The binder covers a patch of a bacterial toxin made up of a short strand and the helices beside it. Aromatic and aliphatic side chains lie among charged ones there, so the surface offers both nonpolar packing and polar partners.

Target sequence: MTKLLRFTPAARADLAEIWDYTARNWDMDQADRYLDALHGICLSLAAGDTVSRPVDLRPGIRKARAGSHMAYVREGADTIDVIRILHQRQDVERHL

Starting binder, an 86-residue miniprotein: MKIKKYLVEVKGDKVTITAYDENGNEVAKGTKKMDKESIEKLRKLIKEYKQGNDTLEIPPEQISGSLFSIIRRILHVPASGELIIQ

The two are predicted to dock like this:
């Protein structure tokens, strides 16, 4: 069963920053491809095909690796809500 | 200004994206001519949302991937700050 994938305003801001950074440092085609790759991983989470792990001290939040980033999600019965998409070396407590 | 949904329309070589608020009022609109390869890629992206390949009506929270960046780029106001109203 595939759950409905949704992105919070904060996750959408994260996607914009990732696109802007990638496009600035490489090009727009690579930025688009990277966002498509992140999307594919989030779709796999919604389909139950990707391993996710709990986040310490954040009940109900799970994380999964997505390229150089971690996708932080809240899993409901029929939805997967992407809360944040943070670079792997970011301080999660300050951003989550 | 809070966007409730986007309408993406592909017609020939032109893409029009309209943003609507909670009351159905248009709050942004942009049109861009795209080459054949870009149009085909956009049609495939739209098809993944299972509303056909010419038109997509979608809330912002369900948009991701390169469609997200395409919407941002087309609705981005030019350096002049002018929006094109159709």
């Amino acid at each position: 069963m595939t759950k409905l994938l949704r992105f919070t305003p904060a996750a959408r801001a994260d996607l914009a920053e990732i696109w802007d950074y990638t496009a600035r440092n490489w090009d727009m085609d690579q930025a688009d491809r990277y966002l498509d790759a992140l999307h594919g991983i989030c779709l796999s989470l919604a389909a139950g095909d990707t391993v996710s792990r709990p986040v310490d001290l954040r009940p109900g939040i799970r994380k999964a690796r997505a390229g150089s980033h971690m996708a932080y999600v809240r899993e409901g019965a029929d939805t997967i809500d992407v809360i944040r998409i943070l670079h792997q070396r970011q301080d999660v407590e300050r951003h989550l | 200004m809070k966007i409730k949904k986007y309408l993406v329309e592909v017609k020939g070589d032109k893409v029009t994206i309209t943003a609507y608020d909670e009351n159905g009022n248009e709050v942004a609109k942009g049109t861009k001519k795209m080459d054949k390869e870009s149009i085909e890629k956009l049609r495939k992206l739209i098809k993944e949302y299972k509303q056909g390949n010419d038109t997509l009506e979608i809330p912002p929270e369900q948009i991701s991937g390169s469609l997200f960046s395409i919407i941002r780029r087309i609705l981005h106001v030019p350096a002049s700050g002018e929006l094109i109203i159709q």

A binder loop runs past target R6, F7 and H39. It leads into the binder's second helix, which lies against target R12, L15, A16, W19, D20, D32 and D36. Every structure here, and every gain, loss or lack of change, is a computational estimate and not a measurement. Mutations always refer to the binder, and each variant is built on and compared with the current lead, initially the starting design.

## Variant 1: E61N/G65M/F68Y

In the loop, E61 rests against target R6 and hydrogen-bonds to F7, backbone to backbone, while G65 grazes target L35, D36 and H39. In the second helix, F68 sits against target R12, L15 and A16. The variant ranks far lower than the start, and the model cannot place it reliably. Lost charge, added bulk or a hydroxyl near nonpolar groups could each be responsible.

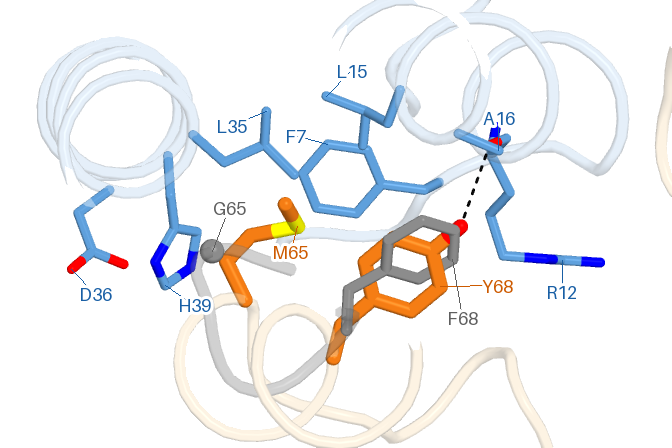
F68Y and G65M near target R12, L15, A16, L35, D36 and H39, with old side chains gray, new ones orange and target residues blue. Throughout, dashed lines are the polar contacts of just the one model drawn; the discussion ignores those that don't recur across predictions.

## Variant 2: I63V/F68W/R73Y

Loop residue I63 brushes target F7, and F68 meets target R12, L15 and A16. On the helix, R73 lies along target W19 and forms a salt bridge with D32. This combination is predicted to be severely damaging. No dependable pose emerges, perhaps because tyrosine cannot replace the charge pair and tryptophan needs more room than phenylalanine.

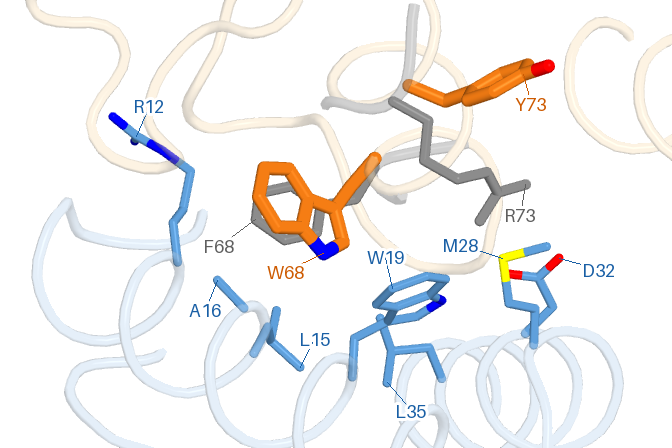
F68W and R73Y beside target R12, L15, A16, W19 and D32.

## Variant 3: S64Y/S69Y

S64 nestles against target F7 and H39, hydrogen-bonding to the histidine. S69, on the helix, touches target W19 and hydrogen-bonds to D32. With both replaced, the binder is much less likely to bind, by the model. Its position becomes uncertain, plausibly because aromatic rings do not fit where serines sat so close to the target.

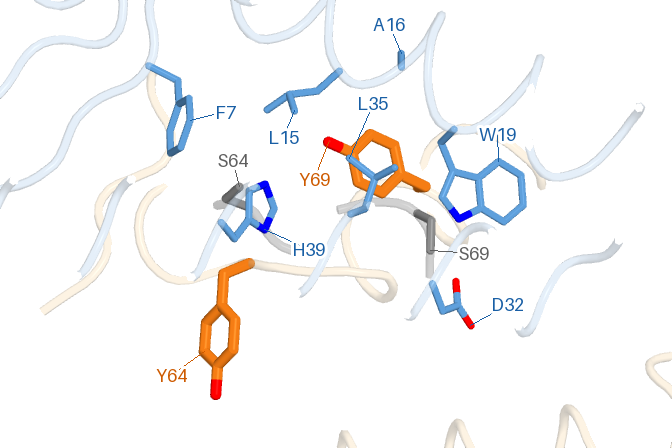
S69Y and S64Y among target F7, W19, D32 and H39.

## Variant 4: S64D/S66K/R73D

S64 contacts target F7 and H39, and R73 contacts target W19 and D32. Helix residue S66 touches target D32 and hydrogen-bonds to D36 through both backbone and side chain. The variant scores far below the start, with no trustworthy pose. An aspartate at 73 would be expected to repel target D32, though the other mutations may contribute.

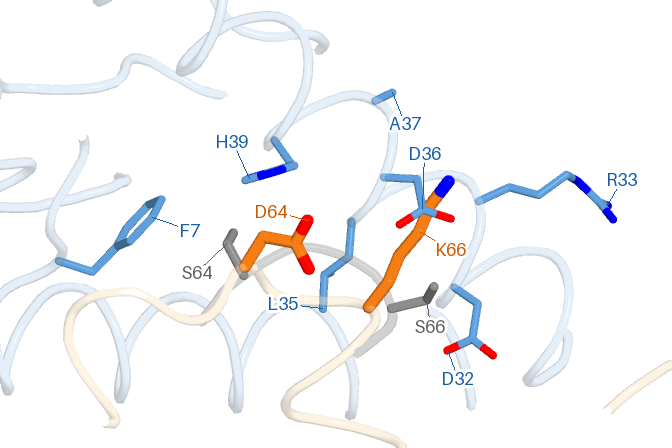
S64D and S66K near target F7, D32, D36 and H39, with the variant laid onto the earlier design's pose.

## Variant 5: S64W/R73S

These mutations replace the serine beside target F7 and H39 and the arginine spanning target W19 and D32. The result is a much poorer predicted binder, again without a settled placement. Tryptophan may crowd the loop, while serine is too short and uncharged to do the arginine's job.

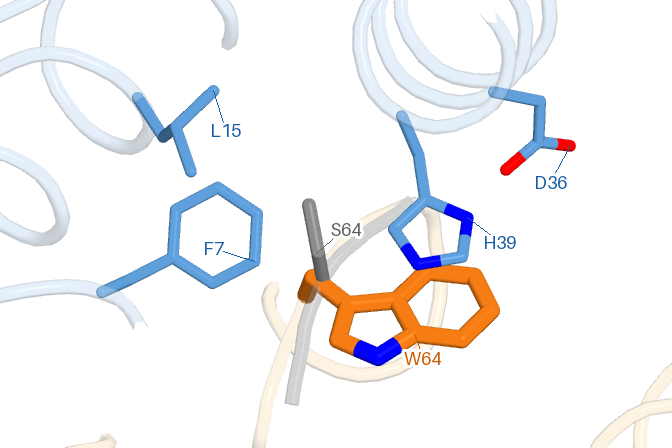
S64W beside target F7, L15, D36 and H39.

## Variant 6: S38A/E61D

S38, in the first helix, has no lasting contact with the target, whereas E61 meets target R6 and the F7 backbone. This pair ranks higher than the start and becomes the current lead. D61 keeps the same partners and A38 gains none, so contacts do not explain the gain. The shorter acid may sit better by R6, or alanine may stabilize its helix.

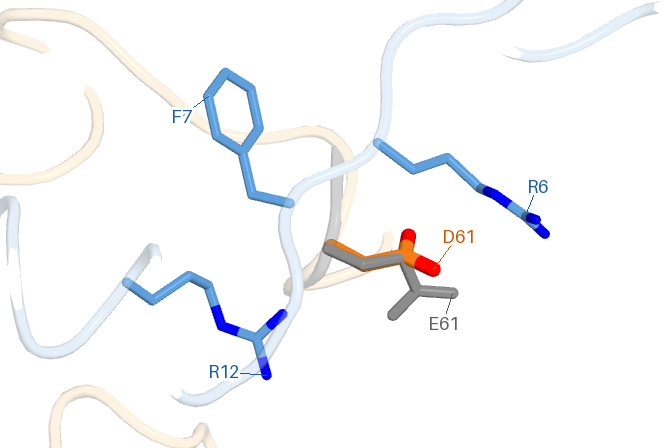
E61D next to target R6, F7 and R12.

## Variant 7: S66Y

S66 touches target D32 and hydrogen-bonds to D36. Tyrosine here is predicted to be damaging. Y66 keeps the D32 contact and the backbone bond but loses the side-chain bond to D36. Binder F68 newly reaches target L35, and binder S80 reaches target P9, yet the extra packing does not compensate. Since this mutation stands alone, it suggests that the serine's well-placed hydroxyl matters.

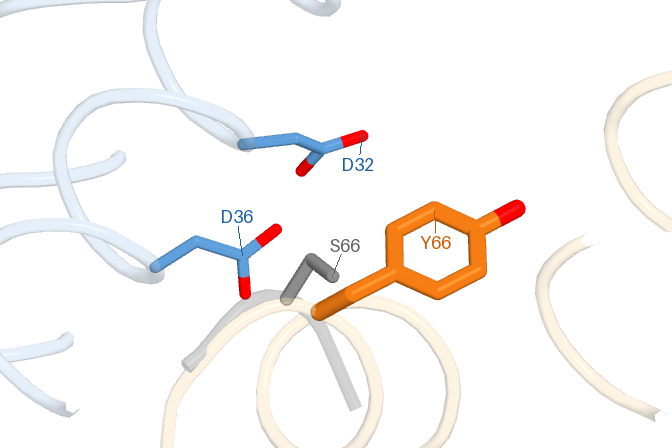
S66Y with target D32 and D36.

## Variant 8: I63V/F68W/A79G

I63 skims target F7, and F68 lies against target R12, L15 and A16. A79, in a later loop, touches target R12 and makes a backbone hydrogen bond to it. The variant scores far below the current lead. V63 still skims F7, but W68 shifts toward target A16 and W19, and G79 lets go of R12. Binder R72 and R73 also lose their packing against A16 and W19, respectively, so the larger ring may be displacing its neighbours.

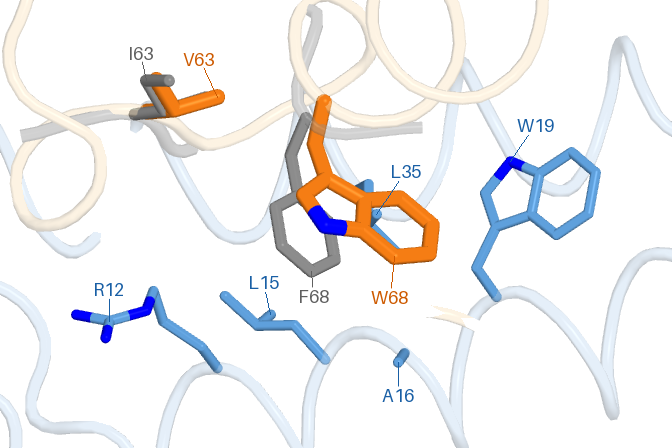
F68W and I63V near target R12, L15, A16 and W19.

## Variant 9: F68L/R73E

F68 covers target R12, L15 and A16, while R73 engages target W19 and D32. By the model, this variant is less likely to bind than the current lead. L68 reaches only L15, and E73 has no stable partner. Leucine probably underfills the site and glutamate cannot pair with an aspartate, but their separate costs are unknown.

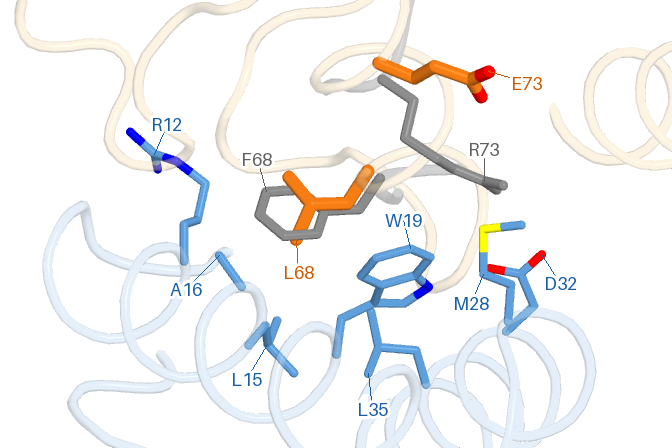
F68L and R73E facing target R12, L15, A16, W19 and D32.

## Variant 10: Y49E/S64G

Y49, in the first helix, grazes target H39, and S64 sits against target F7 and H39. The pair is predicted to be tolerated, ranking about level with the current lead, which stays. E49 makes no steady contact, and G64 only brushes the serine's partners. The hydroxyl at 64 therefore seems dispensable, and small size may matter more.

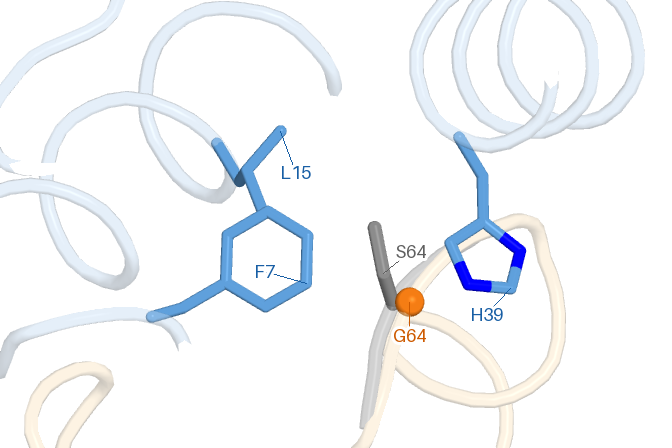
S64G near target F7, L15 and H39.

## Variant 11: R73I/S80Y

R73 works against target W19 and D32, and loop residue S80 makes a backbone hydrogen bond to target R12. Replacing both gives a far poorer predicted binder that the model cannot dock with confidence. Isoleucine forfeits the salt bridge, and tyrosine might disturb the loop beside R12.

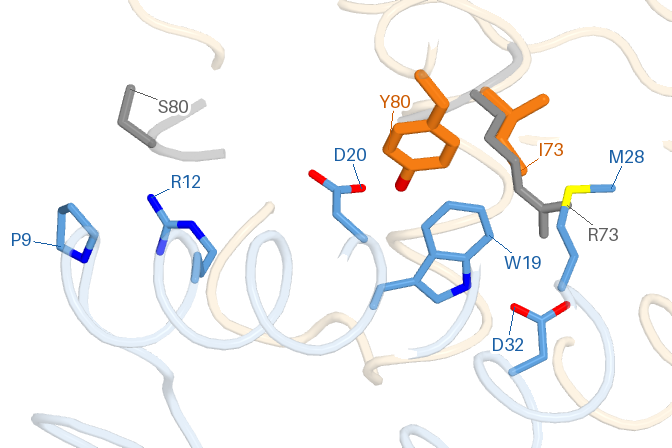
S80Y and R73I near target P9, R12, W19 and D32, with the variant laid onto the earlier design's pose.

## Variant 12: D61M

D61 lies against target R6 and bonds to the F7 backbone. With methionine in its place, the design ranks lower. Both contacts survive, as a backbone bond needs no particular side chain. One inference is that negative charge near R6 helps, even without a distinct salt bridge.

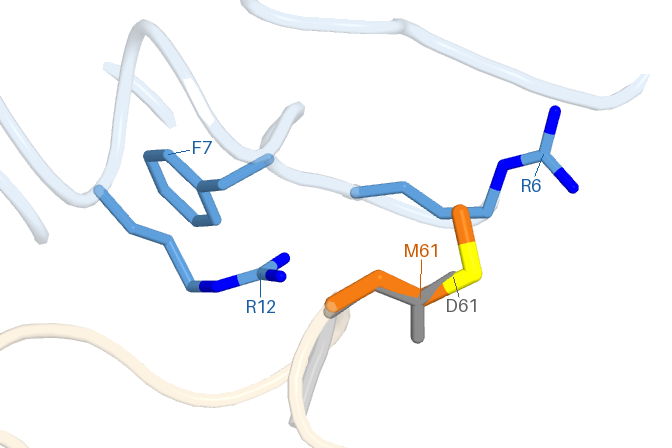
D61M beside target R6, F7 and R12.

## Variant 13: D61E/F68W

Here the aspartate by target R6 and F7 reverts to glutamate, and tryptophan replaces the phenylalanine on target R12, L15 and A16. The variant scores below the current lead. E61 keeps the aspartate's contacts, but W68 only grazes the phenylalanine's partners, and binder A79 loses its backbone bond to R12. The larger ring seems to seat poorly, although the reversion may also cost something.

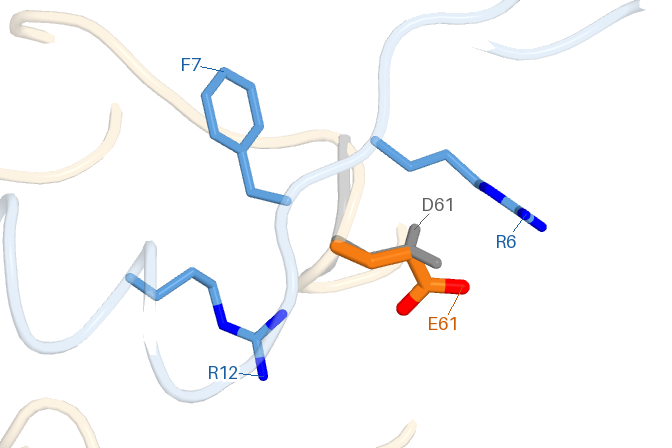
D61E alongside target R6, F7 and R12.

## Variant 14: P60L

Loop residue P60 makes only glancing contact with target R12. Leucine is predicted to be advantageous, and the variant becomes the current lead. L60 now rests firmly against R12. Arginine has a nonpolar stem beneath its charged tip, which leucine can plausibly cover, and removing proline may also let the loop adjust.

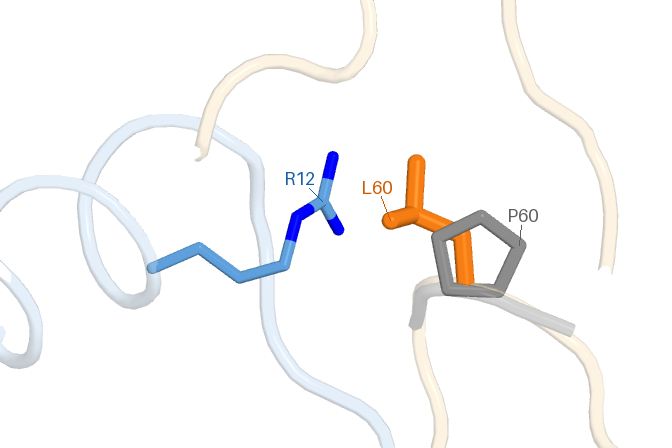
P60L with target R12.

## Variant 15: I63L/F68R

I63 lightly touches target F7, and F68 occupies the patch formed by target R12, L15 and A16. The variant ranks far lower and has no reliable pose. Arginine would put a charge against nonpolar side chains and near the positive R12. That seems a likelier cause than the conservative I63L, though neither mutation is tested alone.

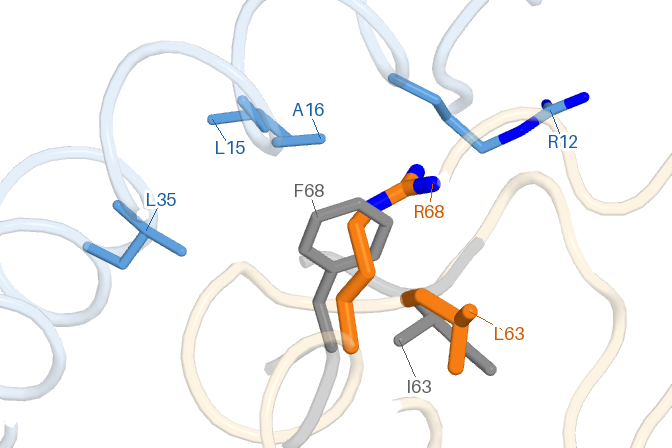
F68R and I63L near target R12, L15, A16 and L35, with the variant laid onto the earlier design's pose.

## Variant 16: V8I/G30K/E48R

V8 and G30 lie in the binder's first and third strands, and E48 is in its first helix. None makes steady contact with the target. Together the mutations yield a better predicted binder, which takes over as the current lead. I8 and K30 still have no target partners, and R48 just brushes target H39 and L43. So little contact hardly explains the gain, which might instead reflect the binder's own fold or charge.

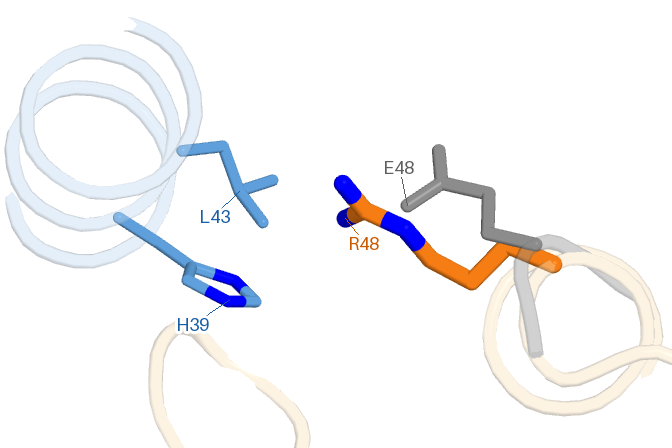
E48R near target H39 and L43.

## Variant 17: D61V/R72M

D61 meets target R6 and F7, while helix residue R72 leans on target A16 and forms a salt bridge with D20. The model finds this variant much less likely to bind and gives it no dependable placement. Both mutations remove a charge that faces an opposite one on the target, so either or both could be responsible.

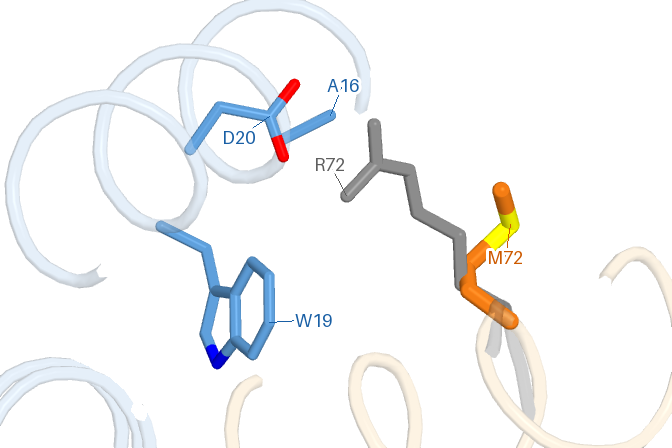
R72M beside target A16, W19 and D20, with the variant laid onto the earlier design's pose.

## What the target favors

The best design is variant 16, carrying V8I/G30K/S38A/E48R/P60L/E61D. It ranks far higher than the start, and its interface is predicted with confidence.

Final sequence: MKIKKYLIEVKGDKVTITAYDENGNEVAKKTKKMDKEAIEKLRKLIKRYKQGNDTLEIPLDQISGSLFSIIRRILHVPASGELIIQ

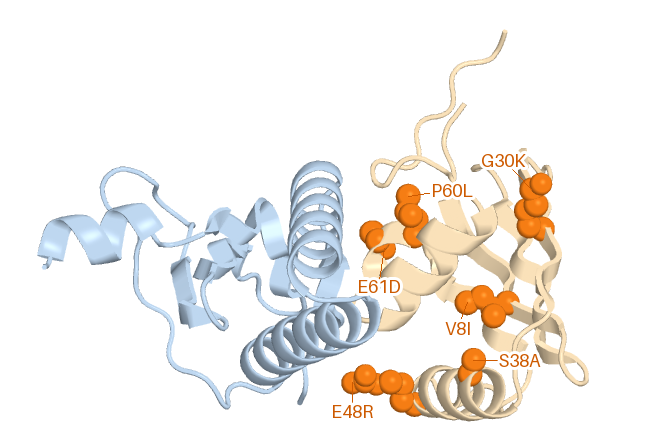
The whole final complex, with the target pale blue, the binder pale orange and side chains that differ from the start as orange spheres.

The predictions favor keeping the contact face of the binder's second helix intact. That means serine at 66 for target D36, phenylalanine at 68 for target R12, L15 and A16, and serine at 69 for target W19 and D32. Arginines at 72 and 73 pair with target D20 and D32 while packing against A16 and W19. Of these positions, only 66 is mutated alone, so the case for the others rests on contacts and combined mutations.

In the loops, the predictions favor leucine at 60 against target R12, aspartate at 61 beside target R6, and a small residue at 64 by target F7 and H39. Binder Q62 rests on target L4, while binder A79 and S80 hold target R12 through backbone hydrogen bonds. The predictions argue against bulky replacements for the interface serines, a larger, smaller or charged residue at 68, and any loss of the positive charges facing the target's aspartates.